Q: The target is a PemK family transcriptional regulator from the Parcubacteria group.

Target sequence: MSFDFDNMYCGAIHRGDIILFFEDGKTQECPAVVVQDDALNQGLPTVICAKIEPYQKGDDVFVNEVLLPKEETGLGKDSICMLHKLETIERVQIVAKKAELPEETIQRIYHAVDITLGRFRDRV

Starting binder: GRIRATLFQMADEFVEWVQRKMDLSDSQVEELGRESRDAVQDLLDNNDFSDSDEEIARIQRYLFVPFLKALRRISGDEEAYRRLLQ

Structure prediction before any mutation:
Amino acid sequence: MSFDFDNMYCGAIHRGDIILFFEDGKTQECPAVVVQDDALNQGLPTVICAKIEPYQKGDDVFVNEVLLPKEETGLGKDSICMLHKLETIERVQIVAKKAELPEETIQRIYHAVDITLGRFRDRV
Amino acid sequence: GRIRATLFQMADEFVEWVQRKMDLSDSQVEELGRESRDAVQDLLDNNDFSDSDEEIARIQRYLFVPFLKALRRISGDEEAYRRLLQ
């Protein structure tokens, strides 16, 4: 059965998208959220994303992390987005789009980014 | 096995797909075909995959990455490459 190349490339990638990508040399898909601004998503061959891992009931959720309900991500389990694990990946490494996060969740992610970067200490 | 035949077929189909989307010289097409099949061979030499439908589909999604990277290098045309991906 032929592979569907036209549908493999999932179209435009936007801020707040939940995506799957392949790390270099690894054949397992990794989930992430796109945190890069859409103007840059349109113009750059690279995308800044934050890694997502499964949430285990009882795990701590630190201030630099955001709990993502499975209903918002389409990943099958509740997950944690870790804003201290930002990665720049090549657009070609993105092989699926699973969901678009609601704006309120995106804002919680950017709040966690501000914490990660110490930006609240920079506000005078 | 079944995964081997499927992945080499995918490499050949990738070249055909690119030819429908981009103007490549005959030498570029030949090189892309060689590099795409080499990527499949290297993957198979270094991994022990099952023949399950789920694993085959996953590896096919993976292979698109090295296929596109090879195309980018061989075409040398960033604008045409970007148009292909839009």

A: All structures and changes in binding described here are computed, not measured.

Q: What do the binder mutations K21R, R61K, V65Y and L85F do?

A: Predicted binding is much weaker, and no reliable pose emerges. In the starting binder, Lys21 and Arg61 form salt bridges with target Asp6 and Glu29, while Val65 and Leu85 rest against target Val92. Aromatic rings may crowd that patch, or the shorter lysine may serve Glu29 poorly.

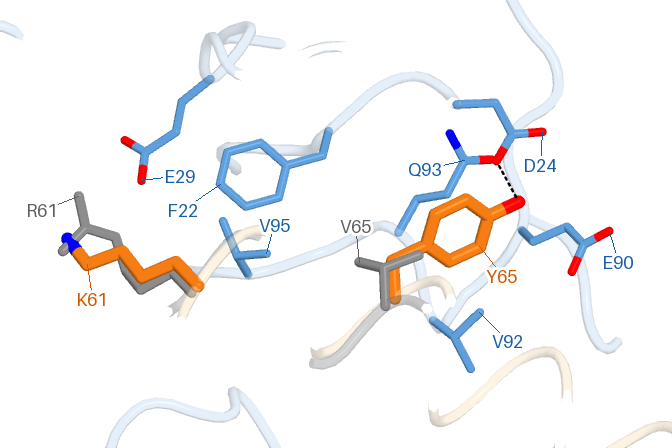
V65Y and R61K near target Phe22, Glu29 and Val92, with old side chains gray, new ones orange and target residues blue. These views use one predicted model apiece and draw its polar contacts as dashes; the description keeps to bonds found in a majority of the models.

Q: What about M10I, F14D, Y62D and L85I?

A: They are predicted to destabilize the complex severely, leaving its arrangement uncertain. Binder Met10 and Phe14, on helix 1, cover target Phe5, and Tyr62, on helix 3, lies against target Phe22, Lys26 and Thr27. Swapping two rings for charged aspartates probably spoils this packing.

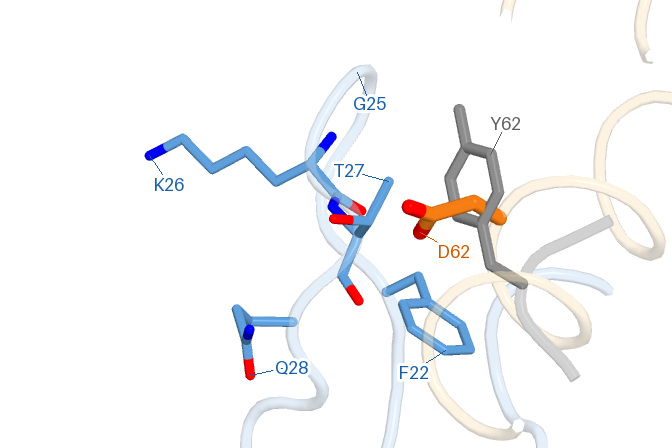
Y62D, overlaid on the earlier pose, near target Phe22, Lys26 and Thr27.

Q: And F14D with F49L and R72E?

A: This variant is predicted to be strongly deleterious and has no dependable pose. Binder Phe49 and Arg72 only graze the target, so suspicion falls on replacing Phe14 with a charge beside target Phe5. Glu72 might also repel target Glu90.

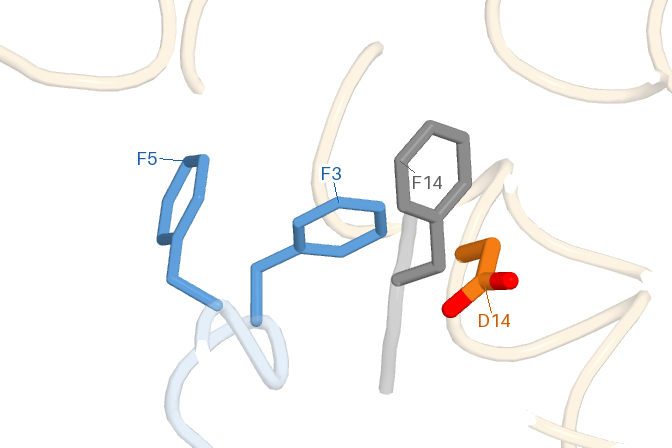
F14D near target Phe3 and Phe5.

Q: How do M10L, K21F, R61K and Y62P fare?

A: Predicted binding is far weaker, with no trustworthy placement of the binder. Phe21 cannot keep the salt bridge to target Asp6. Proline removes the ring that met target Phe22 and, lacking a backbone NH, may distort helix 3.

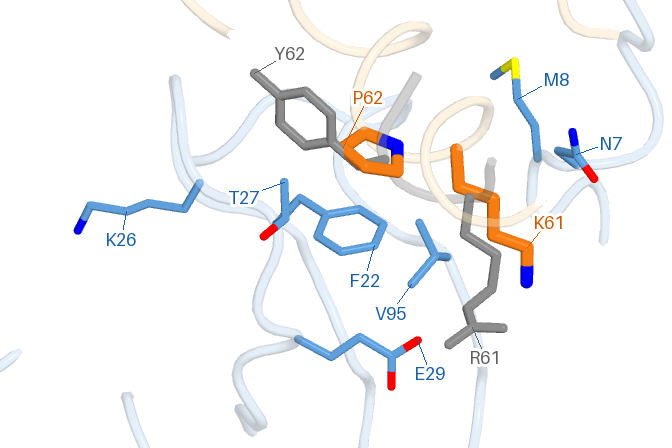
R61K and Y62P near target Phe22, Thr27 and Glu29.

Q: What follows from E13D, R61N and K69Q?

A: They are predicted to destabilize the complex. Binder Asn61 still touches target Phe22 but loses Met8 and the Glu29 salt bridge, and Gln69 gives up the bridge to target Asp24. Binder Asp13 loses hydrogen bonds to target Ser2 and the Phe3 backbone. These acidic target residues plausibly favor long, positive partners.

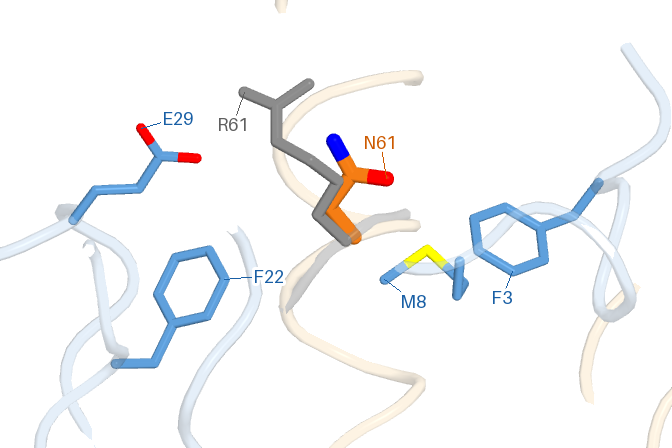
R61N near target Met8, Phe22 and Glu29.

Q: What happens with W17Y, Y81L, R82Q and L85V?

A: Predicted binding is weaker, and the binder shifts. Tyr17 packs against target Phe3 and Phe5 but lacks tryptophan's hydrogen bond to target Asp6, which may matter. On helix 4, Val85 meets target Phe5 instead of Val92, while positions 81 and 82 make little contact before or after.

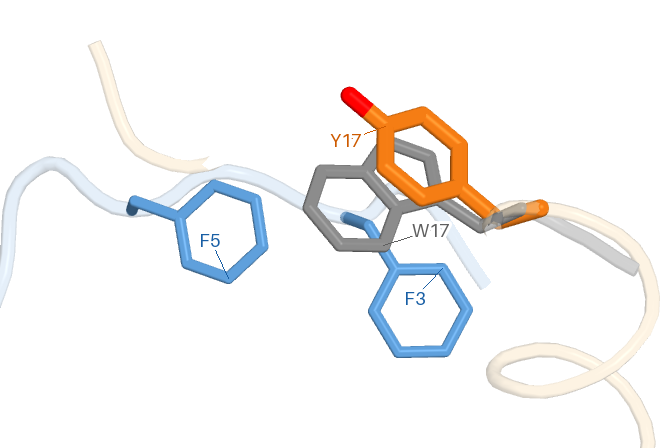
W17Y near target Phe3 and Phe5, with the old binder overlaid on the new pose.

Q: How about M10L, Q60W and F64L?

A: The combination is predicted to be deleterious. Both leucines keep their predecessors' partners, and Trp60 reaches target Phe5 as well as Phe3. However, binder Glu13 loses its hydrogen bonds to target Ser2 and Phe3. The bulky tryptophan may displace the target's N-terminal segment, though the contacts give no clear cause.

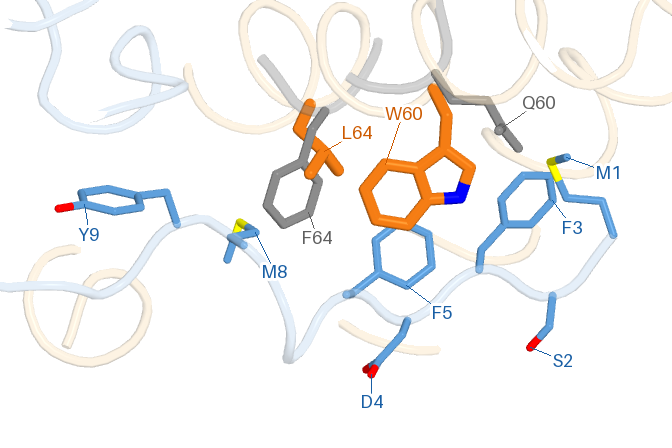
F64L and Q60W near target Phe3, Phe5 and Met8.

Q: What do M10W, F49Y and F64K do?

A: Predicted binding is weaker, in an altered pose. Binder Trp10 and Lys64 both lose target Phe5, and Trp17 loses its hydrogen bond to target Asp6. Lys64 bonds to the backbone of target Asp4, and Tyr49 meets target Thr27, apparently too little compensation for disturbing the hydrophobic cluster.

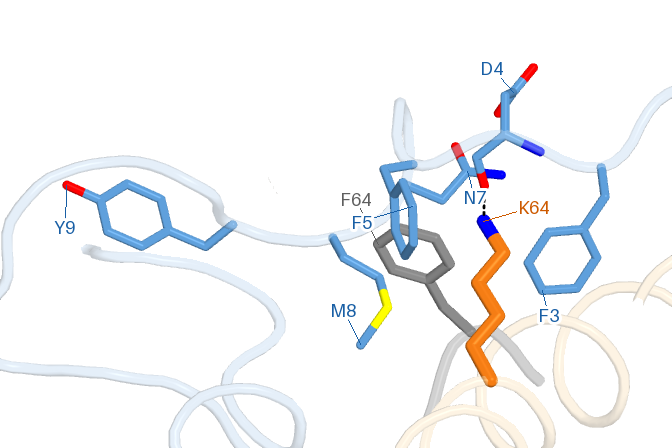
F64K near target Asp4, Phe5 and Met8.

Q: And T6I, E13D, I59M and L84F?

A: They are predicted to stabilize the complex, so this variant becomes the running best. Binder Ile6 packs against target Met1, where threonine had no steady contact; binder Ile56 joins it, and Gln60 hydrogen-bonds to the Met1 backbone. Asp13 keeps only target Phe5, Met59 lets go of target Thr27, and Phe84 has no lasting contact. Enclosing the nonpolar Met1 may outweigh these losses, but no mutation is isolated.

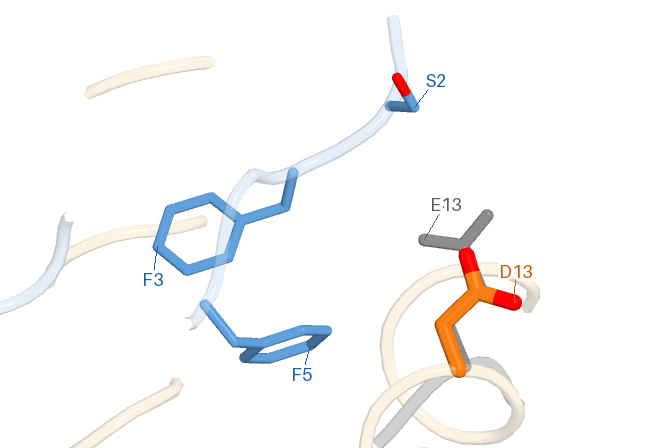
E13D near target Ser2, Phe3 and Phe5.

Q: What about adding F64A, K69R and E79P?

A: Predicted binding is weaker than for the running best. Binder Ala64 gives up packing against target Phe5, Met8 and Cys10, while Arg69 preserves the salt bridges to target Asp24 and Glu90. The pose moves, and binder Trp17 loses its bond to target Asp6. Pro79 has no steady target contact but could distort helix 4.

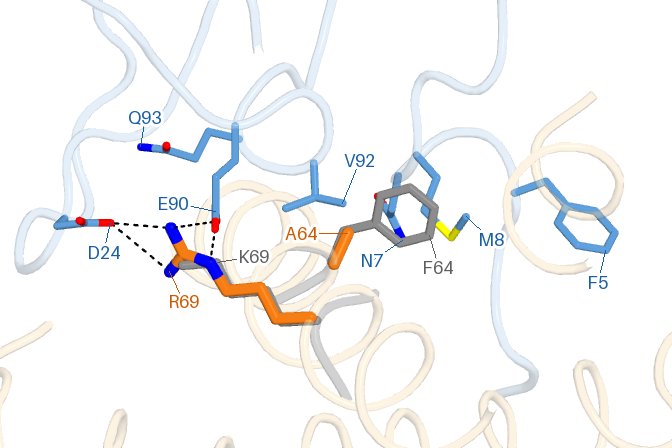
K69R and F64A near target Met8, Asp24 and Glu90.

Q: How do V65P, R72A, Y81L and L85V fare?

A: They are predicted to be highly deleterious, and no convincing pose remains. In the running best, Val65 touches target Gln93, Arg72 pairs with target Glu90, and Tyr81 packs against target Val92. Alanine removes that charge pair, and proline probably disrupts helix 3.

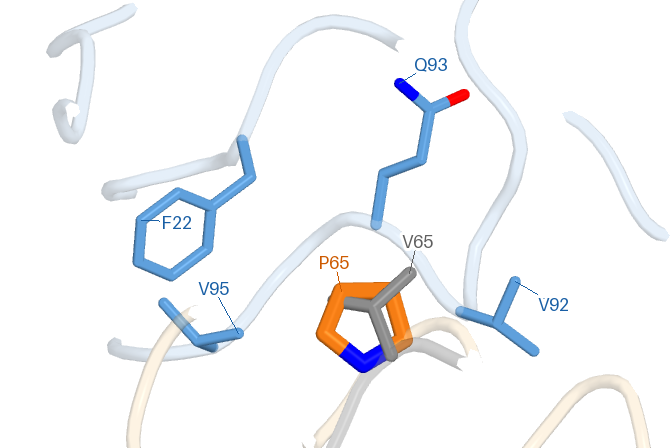
V65P, overlaid on the earlier pose, near target Val92 and Gln93.

Q: What comes of V65A, L68F and L85H?

A: Predicted binding is weaker. Binder Ala65 and Phe68 both touch target Val92, and His85 reaches target Arg91. Elsewhere, binder Arg61 leaves target Phe22, Lys69 loses its bridge to target Glu90, and Arg58 loses a hydrogen bond to target Thr27. The changed side-chain sizes may seat helix 3 less well.

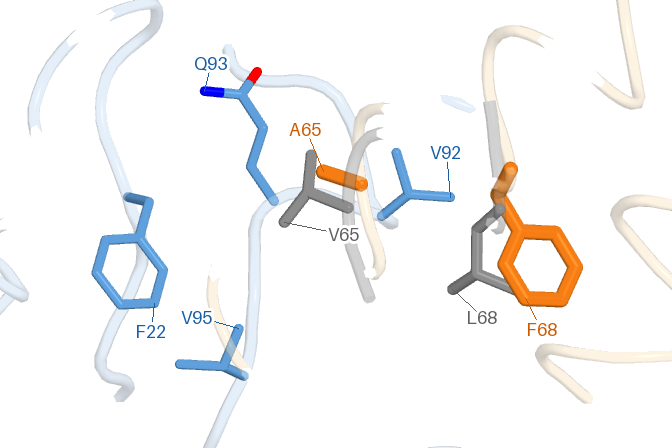
V65A and L68F near target Val92 and Gln93.

Q: And F14W, R61H, Y81F and R82V?

A: This set is predicted to destabilize the complex greatly, leaving no reliable pose. Histidine, short and mostly uncharged, is a poor substitute for binder Arg61 in the bridge to target Glu29. Trp14 may also be too large beside target Phe5.

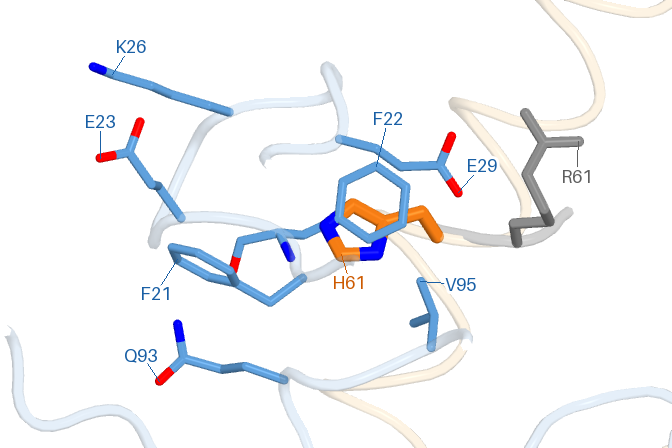
R61H, overlaid on the earlier pose, near target Phe22 and Glu29.

Q: What do K21R, F64A and K69R do?

A: Predicted binding is stronger, making this the running best. Binder Ala64 keeps only target Met8, which now also meets binder Trp17 and Leu68, perhaps using the vacated space. Arg69 bridges target Asp24 and Glu90, and Arg21, like the lysine, only brushes target Asp6. F64A and K69R fared worse alongside E79P, suggesting that the proline hurt, Arg21 helps, or both.

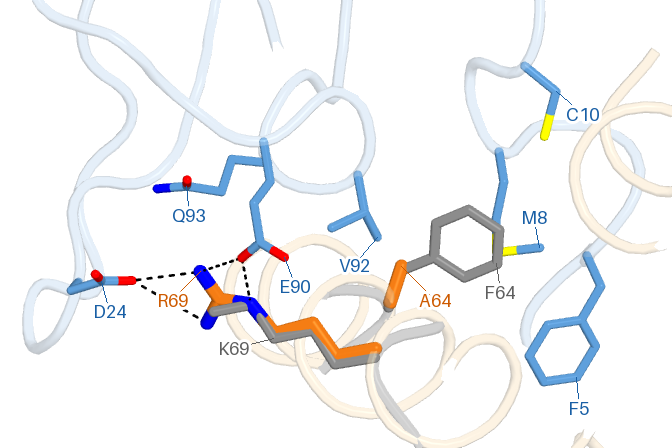
K69R and F64A near target Met8, Asp24 and Glu90.

Q: How about E30R, A57E and Q60M?

A: They are predicted to be neutral, so the running best stands. Binder Glu57 packs against target Met1, which alanine only grazed. Met60 touches target Met1 and Phe3 but cannot make glutamine's hydrogen bond to the Met1 backbone, so gain and loss may cancel. Position 30 has no steady target contact either way.

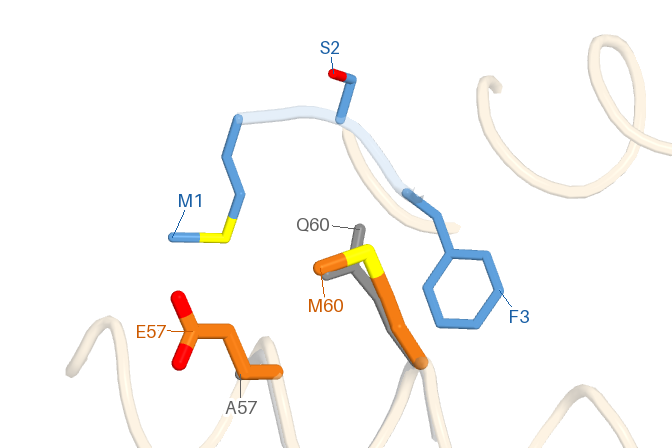
Q60M and A57E near target Met1 and Phe3.

Q: What happens with E31Q, F49L and A57E?

A: These are predicted to be beneficial and enter the running best. Binder Glu57 again lies against target Met1, this time with Gln60 retained, although Arg58 loses a hydrogen bond to target Thr27. Positions 31 and 49 lack steady target contacts before and after. Extra cover for Met1 is a plausible explanation, but indirect effects remain possible.

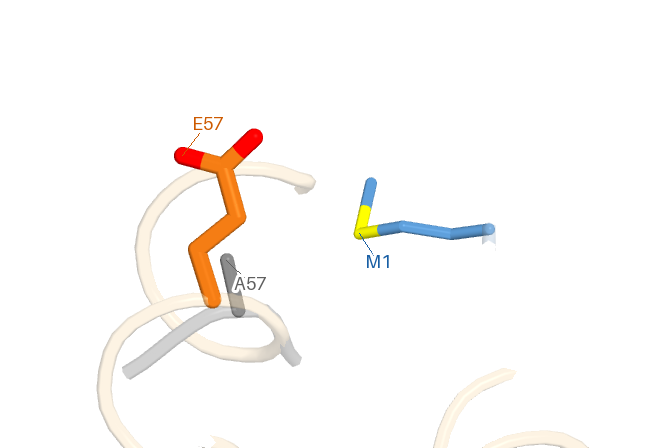
A57E near target Met1.

Q: And F14L, E57L, R61I and L68T?

A: Predicted binding is much weaker, without a dependable pose. Isoleucine cannot replace binder Arg61's salt bridge to target Glu29. Leu14 and Thr68 offer less nonpolar surface where their predecessors covered target Phe5, Met8 and Val92, and Leu57 alters the contact with target Met1. Any of these could contribute.

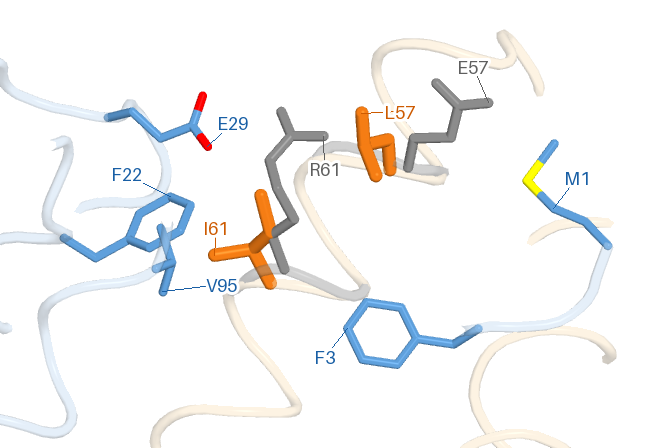
R61I and E57L, overlaid on the earlier pose, near target Met1, Phe22 and Glu29.

Q: Which design is best overall?

A: The one carrying T6I, E13D, K21R, E31Q, F49L, A57E, I59M, F64A, K69R and L84F. Its predicted binding is far stronger than the starting binder's, and its interface is modelled with confidence.

Final binder: GRIRAILFQMADDFVEWVQRRMDLSDSQVEQLGRESRDAVQDLLDNNDLSDSDEEIERMQRYLAVPFLRALRRISGDEEAYRRFLQ

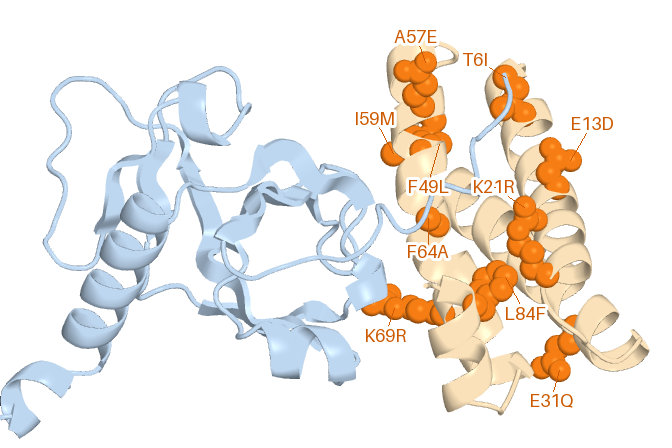
The final complex, with the target pale blue, the binder pale orange and side chains that differ from the start as orange spheres.

Q: What does this target want from a binder?

A: The predictions favor nonpolar cover for the target's N-terminal Met1, Phe3, Phe5 and Met8. Binder Met10, Phe14 and Trp17 supply it from helix 1, with room for a small Ala64 on helix 3. Ile6, Ile56 and Glu57 surround target Met1, while Gln60 hydrogen-bonds to its backbone.

They also favor long, positive binder side chains opposite the target's acids: Arg21 at Asp6, Arg61 at Glu29, and Arg69 at Asp24 and Glu90. Binder Tyr62 provides a ring against target Phe22 and Thr27, and the aliphatic Val65 and Leu68 suit target Gln93 and Val92.

Every variant replacing binder Met10, Phe14, Arg61, Tyr62 or Val65 has weaker predicted binding, though always in company with other mutations. The predictions argue against prolines in the helices, aspartates in place of the interface rings, and added bulk that sacrifices hydrogen bonds or salt bridges.